The starting design is an 81-residue minibinder that lays a strand and a long helix against the CBM-cenC domain of endo-1,4-beta-xylanase A from Thermotoga maritima. All structures and binding effects here are computed, not measured, and may be mistaken.

Target sequence: KESRISEGEAVVVGMMDDSYLMSKPIEILDEEGNVKATIRAVWKDSTIYIYGEVQDKTKKPAEDGVAIFINPNNERTPYLQPDDTYAVLWTNWKTEVNREDVQVKKFVGPGFRRYSFEMSITIPGVEFKKDSYIGFDAAVIDDGKWYSWSDTTNSQKTNTMNYGTLKLEGI

Starting design: MEFRARKDGDRREYEVSKTAHGITVRFVLILADGEARAEFFAPEGLTPEQEAVAEAVSDAADRIFAPILAEYREELRREAQ

Predicted structure:
Amino acid sequence: KESRISEGEAVVVGMMDDSYLMSKPIEILDEEGNVKATIRAVWKDSTIYIYGEVQDKTKKPAEDGVAIFINPNNERTPYLQPDDTYAVLWTNWKTEVNREDVQVKKFVGPGFRRYSFEMSITIPGVEFKKDSYIGFDAAVIDDGKWYSWSDTTNSQKTNTMNYGTLKLEGI
Amino acid sequence: MEFRARKDGDRREYEVSKTAHGITVRFVLILADGEARAEFFAPEGLTPEQEAVAEAVSDAADRIFAPILAEYREELRREAQ
Repeated sequence: KESRISEGEAVVVGMMDDSYLMSKPIEILDEEGNVKATIRAVWKDSTIYIYGEVQDKTKKPAEDGVAIFINPNNERTPYLQPDDTYAVLWTNWKTEVNREDVQVKKFVGPGFRRYSFEMSITIPGVEFKKDSYIGFDAAVIDDGKWYSWSDTTNSQKTNTMNYGTLKLEGI
Repeated sequence: MEFRARKDGDRREYEVSKTAHGITVRFVLILADGEARAEFFAPEGLTPEQEAVAEAVSDAADRIFAPILAEYREELRREAQ
């Protein structure tokens, strides 16, 4: 899977900031090919900002969430490299982050049969650059079941082999 | 459809709610400590009429909370400068 995101930033309060409109939306599909989630992201410095909306008809706060996976050097490996970073945001507002030095800001906007979310993920030691590429994946977890943008084997926590690619565009 | 706003020190709480068809549905927004937090409270196992109540509250809360969140975002931006 391939896409592109624009340079920009956001204040994480659960709104789709105008900056997100410059990025191409990323769609995660269910098994029937319907849109399960739509995600927009922007980048600046060491941070990826993500806003998304998820279709989820059940409410299981510890089993419903979104996961973001970042492969900063765009090199696929059968393991996670030291700077490979992921964050899971559960609808009960708990987060799971694979590195203690990564800073995450978050918002979960619940609703009837849907929810929104926003995150910023700041990765120390990584400098995102215009006109470069990163590995990236996103997944919706609904009642513990994974729906992934790129890695349909759902192995993103253990390796980057099936991550998609984002082109980092600038203003 | 009811709307309530409450301030407790630096914490601001907003609630949209509706009681109809034997249930109460509530959507709560909390602004505190440079963060926004939202919670949605509805019973499980809803009938179609009760689902309409939950959908109405969710839709109304989205509309009512949007300008509140936009103003808070601008407050946070000004504080960062």

The binder's fourth strand, including A36 to F40, runs past target W93, F107 and P110. The early part of the helix surrounds target F112 and offers acidic side chains to target R113 and R114. Its later turns cover target V11, V13 and M15, while binder R73 and R77 form salt bridges with target D17.

## Candidate 1: positions 36 and 38

What happens with A to L at position 36 and A to K at position 38, both in the binder's fourth strand?

Result: A predicted loss, so the start remains the working design. L36 keeps alanine's partners, target V13 and F107, and K38 touches target F107 as well as P110. Elsewhere, binder S58 loses its hydrogen bond to target F112, and D62 its salt bridge to target R114. The combined bulk may shift how the binder sits.

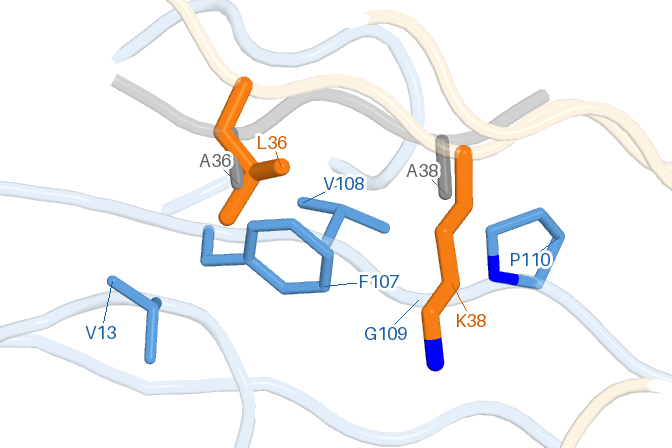
A to L at position 36 and A to K at position 38 near target V13, F107 and P110, with old side chains gray, new ones orange and target residues blue. Dashes in these pictures mark polar contacts in a single prediction; the text goes by what most predictions agree on, which may be fewer bonds.

## Candidate 2: position 70

How does A to W at position 70 in the helix fare?

Result: No change is predicted, and alanine stays. Tryptophan touches target M15 just as alanine does, while binder L69 moves from target M15 to V13. The large ring seems to rearrange contacts without enriching them.

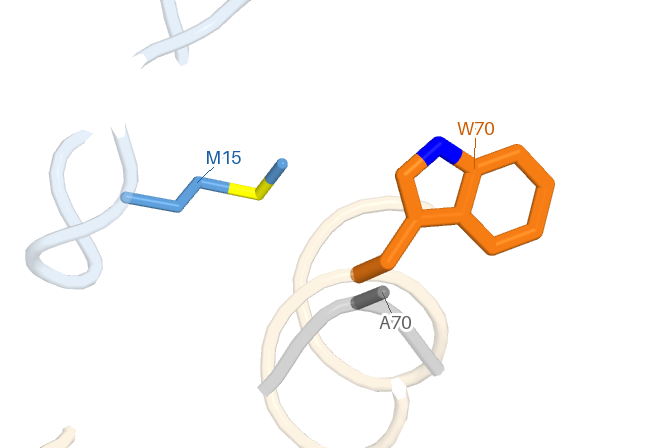
A to W at position 70 beside target M15.

## Candidate 3: positions 42 and 44

What follows from A to D at position 42 and E to D at position 44, in a binder loop?

Result: The modelled interface improves, and both substitutions enter the working design. Neither original residue has a steady target contact. D42 now forms a salt bridge with target K59, while D44 remains unengaged. An acidic loop plausibly suits this lysine, though neither substitution is tested alone.

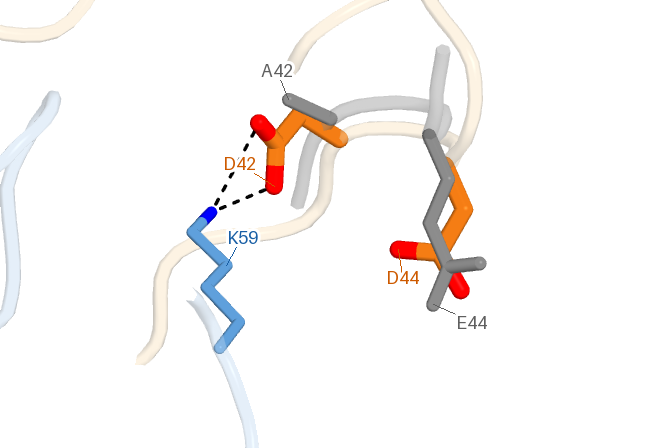
A to D at position 42 and E to D at position 44 near target K59.

## Candidate 4: positions 36 and 66

What about A to V at position 36 in the strand, with A to Y at position 66 in the helix?

Result: Predicted affinity stays about level, and neither is kept. V36 meets the same target V13 and F107. Y66 rests against target M15, which alanine only grazes, but binder R77 loses contact with target V11, perhaps offsetting this.

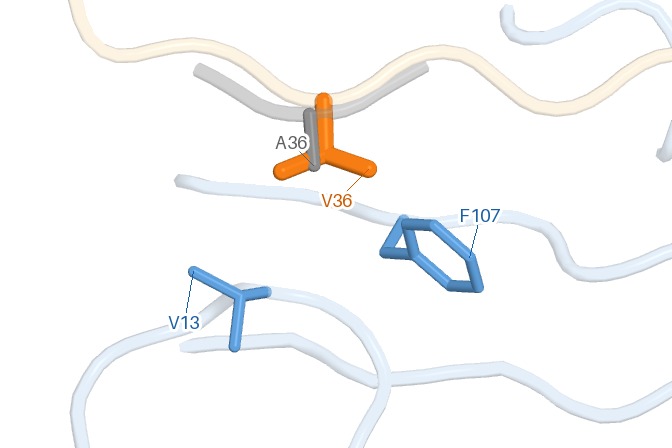
A to V at position 36 beside target V13 and F107.

## Candidate 5: positions 40 and 59

How does the interface respond to F to L at position 40 in the strand and D to E at position 59 in the helix?

Result: The pair is expected to hurt and is dropped. L40 keeps contact with target P110 but trades G111 for W93, and E59 loses aspartate's marginal contact with target R114. The salt bridge from binder D42 to target K59 also disappears, as does the contact of E51 with target F112. The loss cannot be pinned on either substitution.

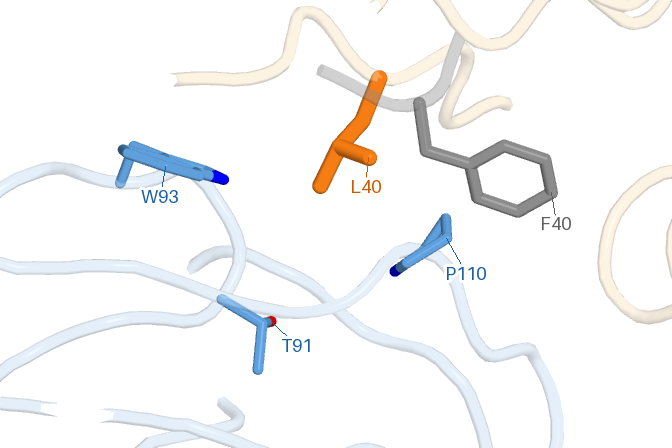
F to L at position 40 near target T91, W93 and P110, with the old binder laid onto the new pose.

## Candidate 6: positions 40 and 42

What comes of F to M at position 40 together with D to V at position 42?

Result: The modelled interface is about as good as before, and the working design stands. M40 covers target P110 and G111 as phenylalanine does. V42 gives up the salt bridge to target K59, but backbone hydrogen bonds appear from M40 to that lysine and from binder A38 to target W93. These may compensate, so the salt bridge looks dispensable here.

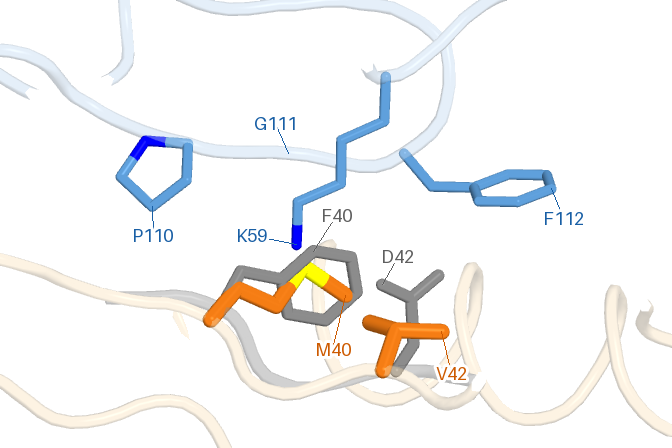
F to M at position 40 and D to V at position 42 near target K59 and P110 to F112.

## Candidate 7: position 51

What does E to N at position 51, early in the helix, do?

Result: It is expected to reduce affinity slightly, so glutamate stays. Asparagine still touches target F112 but, being neutral and shorter, does not keep the salt bridge to target R113. That missing charge pair may account for the small cost.

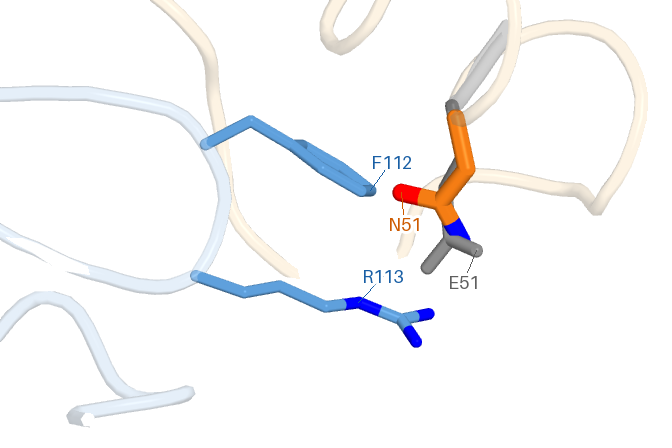
E to N at position 51 beside target F112 and R113.

## Candidate 8: positions 40 and 62

How does F to M at position 40 fare alongside D to Y at position 62 in the helix?

Result: Neither gain nor loss is predicted, and the pair is set aside. Y62 exchanges a salt bridge with target R114 for contact along target G109 to G111 and hydrogen bonding to target S116. Meanwhile M40 leaves target P110 and only brushes G111 and other nearby residues. The trades appear to cancel.

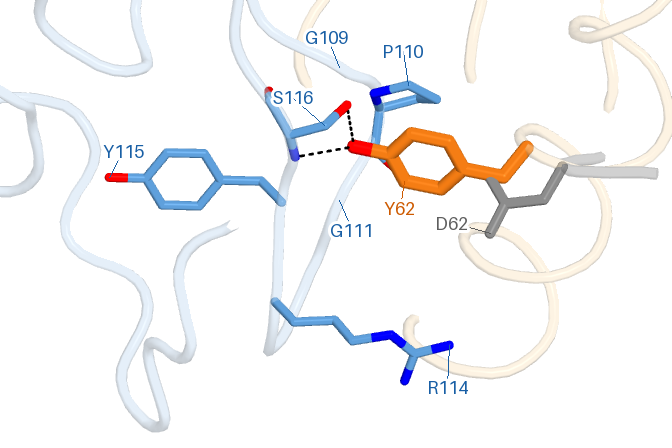
D to Y at position 62 near target G109 to G111, R114 and S116.

## Candidate 9: position 40

What if the only substitution is F to Q at position 40?

Result: Expected affinity hardly moves, and phenylalanine stays. Glutamine replaces the ring's contacts on target P110 and G111 with a hydrogen bond to the G111 backbone, suggesting that this position need not be aromatic. Binder E51 loses its salt bridge to target R113, perhaps balanced by new contacts such as binder L29 with target F107.

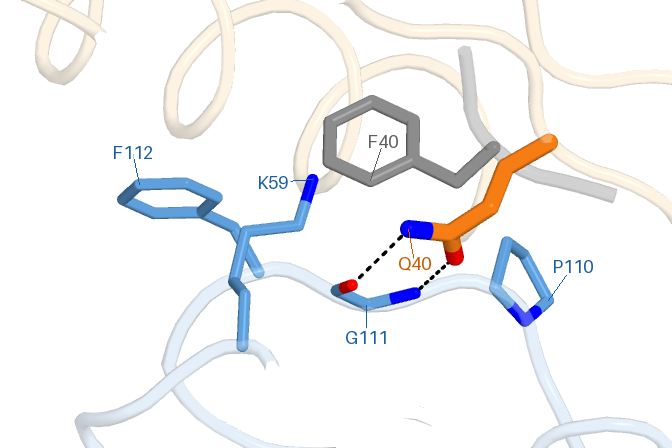
F to Q at position 40 near target K59 and P110 to F112.

## Candidate 10: positions 58 and 77

What is the effect of S to N at position 58 and R to Y at position 77, both in the helix?

Result: The prediction is essentially unchanged, and neither is carried forward. N58 preserves serine's hydrogen bond to the target F112 backbone, though not its close fit against G111 and F112. Y77 stays on target V11 but loses the salt bridge to target D17. A new bridge from binder E55 to target R114 may make up the difference.

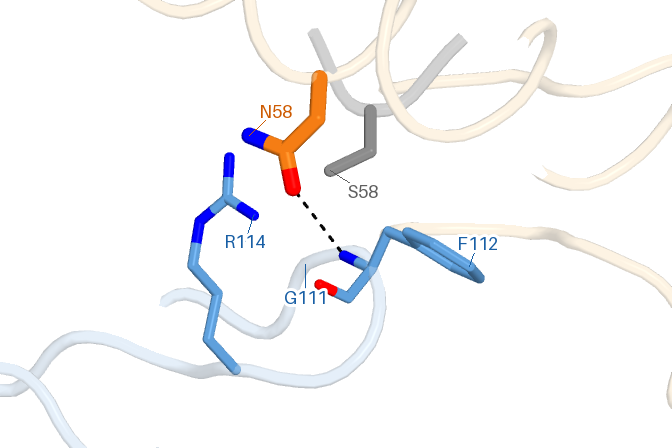
S to N at position 58 beside target G111, F112 and R114.

## Candidate 11: positions 27 and 36

Where do F to M at position 27, in the third strand, and A to V at position 36 lead?

Result: To a slight predicted loss, and both are discarded. M27 adds target G111 to its contact with P110, and V36 keeps alanine's partners. However, binder R37 comes close to the like charge of target K106, and F40 slips off target G111. These indirect shifts may outweigh the added contact.

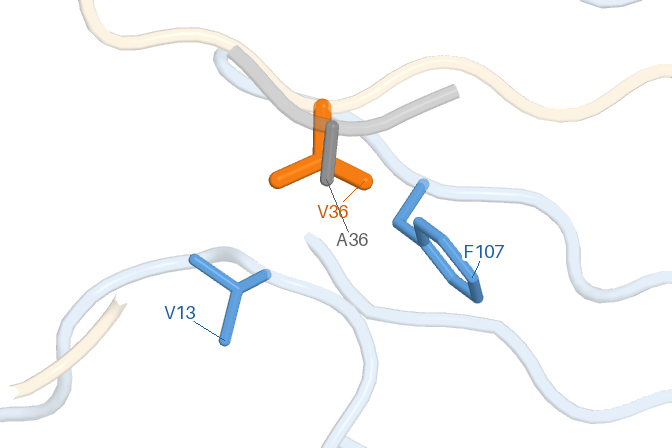
A to V at position 36 facing target V13 and F107.

## Candidate 12: position 38

What does A to K at position 38 do on its own?

Result: It is expected to enhance affinity and joins the working design. Alanine touches only target F107 at this stage, whereas lysine extends along F107, G109 and P110 and hydrogen bonds to the P110 backbone. A long chain ending in a donor seems well suited to this exposed stretch. That casts suspicion on L36 in candidate 1, although the binder's loop also differs between the two.

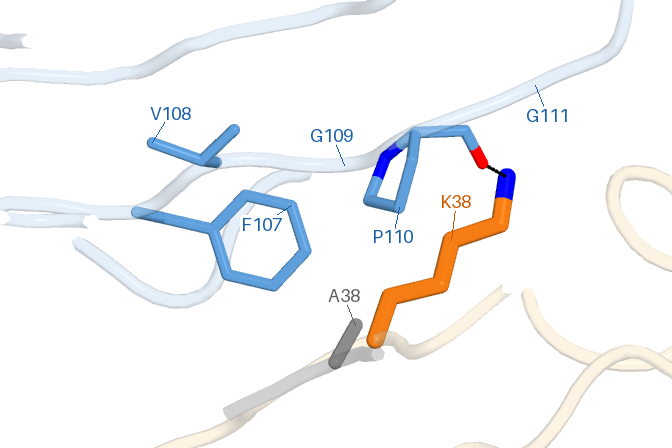
A to K at position 38 alongside target F107 to G111.

## Candidate 13: positions 5 and 72

How do A to H at position 5, in the first strand, and Y to F at position 72, in the helix, turn out?

Result: A slight predicted gain carries both into the working design. Position 5 has no steady target contact before or after. F72 settles against target V13, which tyrosine only skims, and binder L69 regains target M15. Removing the hydroxyl may suit this nonpolar patch, but a contribution from H5 cannot be excluded.

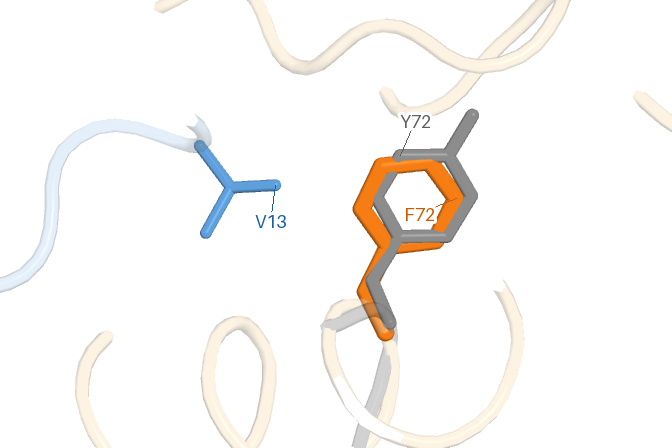
Y to F at position 72 beside target V13.

## Candidate 14: positions 43 and 58

What happens with P to E at position 43 in the loop and S to W at position 58?

Result: The modelled interface deteriorates sharply, and the pair is rejected. E43 loses proline's backbone hydrogen bond to target K59. W58 bonds to the target P110 backbone but gives up serine's hydrogen bonds to target F112 and R114. Binder K38 loses its own bond to P110, suggesting that the large ring displaces it.

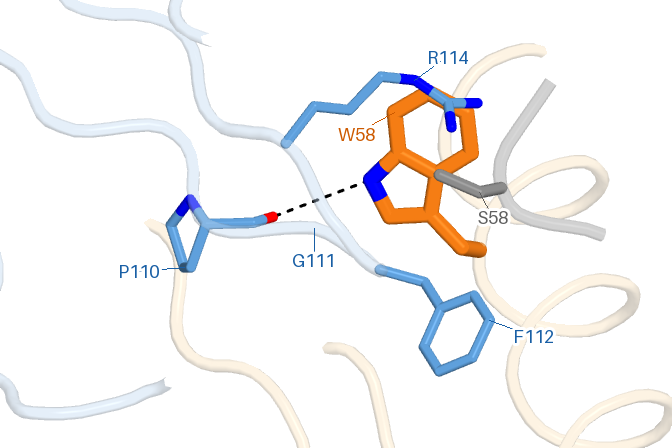
S to W at position 58 near target P110 to F112 and R114.

## Candidate 15: positions 37 and 58

And R to F at position 37 in the strand, with S to F at position 58?

Result: A large predicted loss leaves the working design as it is. F37 lies against target W93, as arginine does. F58 touches target P110 to F112, but its ring cannot supply serine's hydrogen bonds, and binder K38 again loses its bond to target P110. Bulk at position 58 is the likely shared problem in this candidate and the previous one, though neither isolates it.

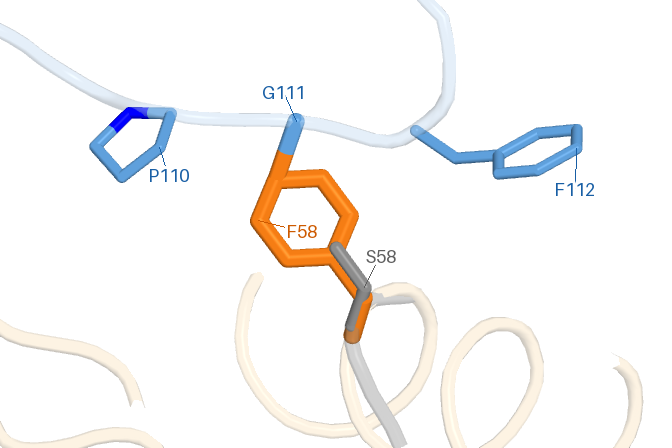
S to F at position 58 near target P110 to F112, with the old binder laid onto the new pose.

## Candidate 16: position 38

What difference does K to R at position 38 make?

Result: Little or none is predicted, so lysine stays. Arginine reproduces the contacts with target G109 and P110, including the hydrogen bond to the P110 backbone. Either long, basic side chain appears able to fill this role.

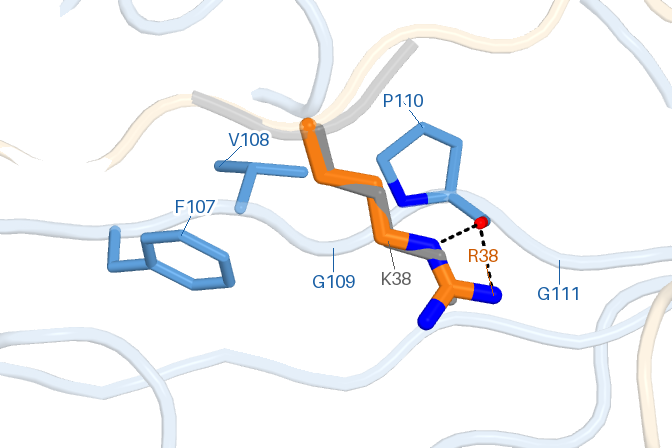
K to R at position 38 alongside target F107 to G111.

## The final design and what the target favors

The best design overall is candidate 13, a large predicted gain over the start. It carries H5, K38, D42, D44 and F72.

Final design: MEFRHRKDGDRREYEVSKTAHGITVRFVLILADGEARKEFFDPDGLTPEQEAVAEAVSDAADRIFAPILAEFREELRREAQ

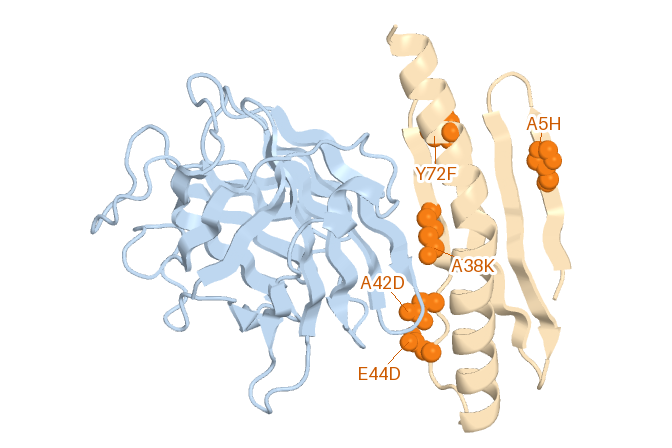
The final complex, with the target pale blue, the binder pale orange and side chains that differ from the start as orange spheres.

The predictions favor a long hydrogen bond donor, lysine or arginine, at binder position 38, reaching the backbone of target P110. Nearby, they favor a small polar residue at position 58, serine or possibly asparagine, bonding to the backbone of target F112. Binder position 40 is more permissive, accepting phenylalanine, glutamine and, in paired substitutions, methionine.

Around this center, the models favor complementary charges: an acidic binder loop at positions 42 and 44 facing target K59, binder E51 facing target R113, and binder D59 and D62 facing target R114. Some of these salt bridges can be traded for other contacts. Farther along the helix, nonpolar binder L69, A70, F72 and L76 cover target V11, V13 and M15, with binder R73 and R77 pairing with target D17.

The predictions argue most strongly against large aromatics at position 58, and more mildly against removing the charge at position 51. Position 36 seems best left small, since no candidate that enlarges it is expected to help.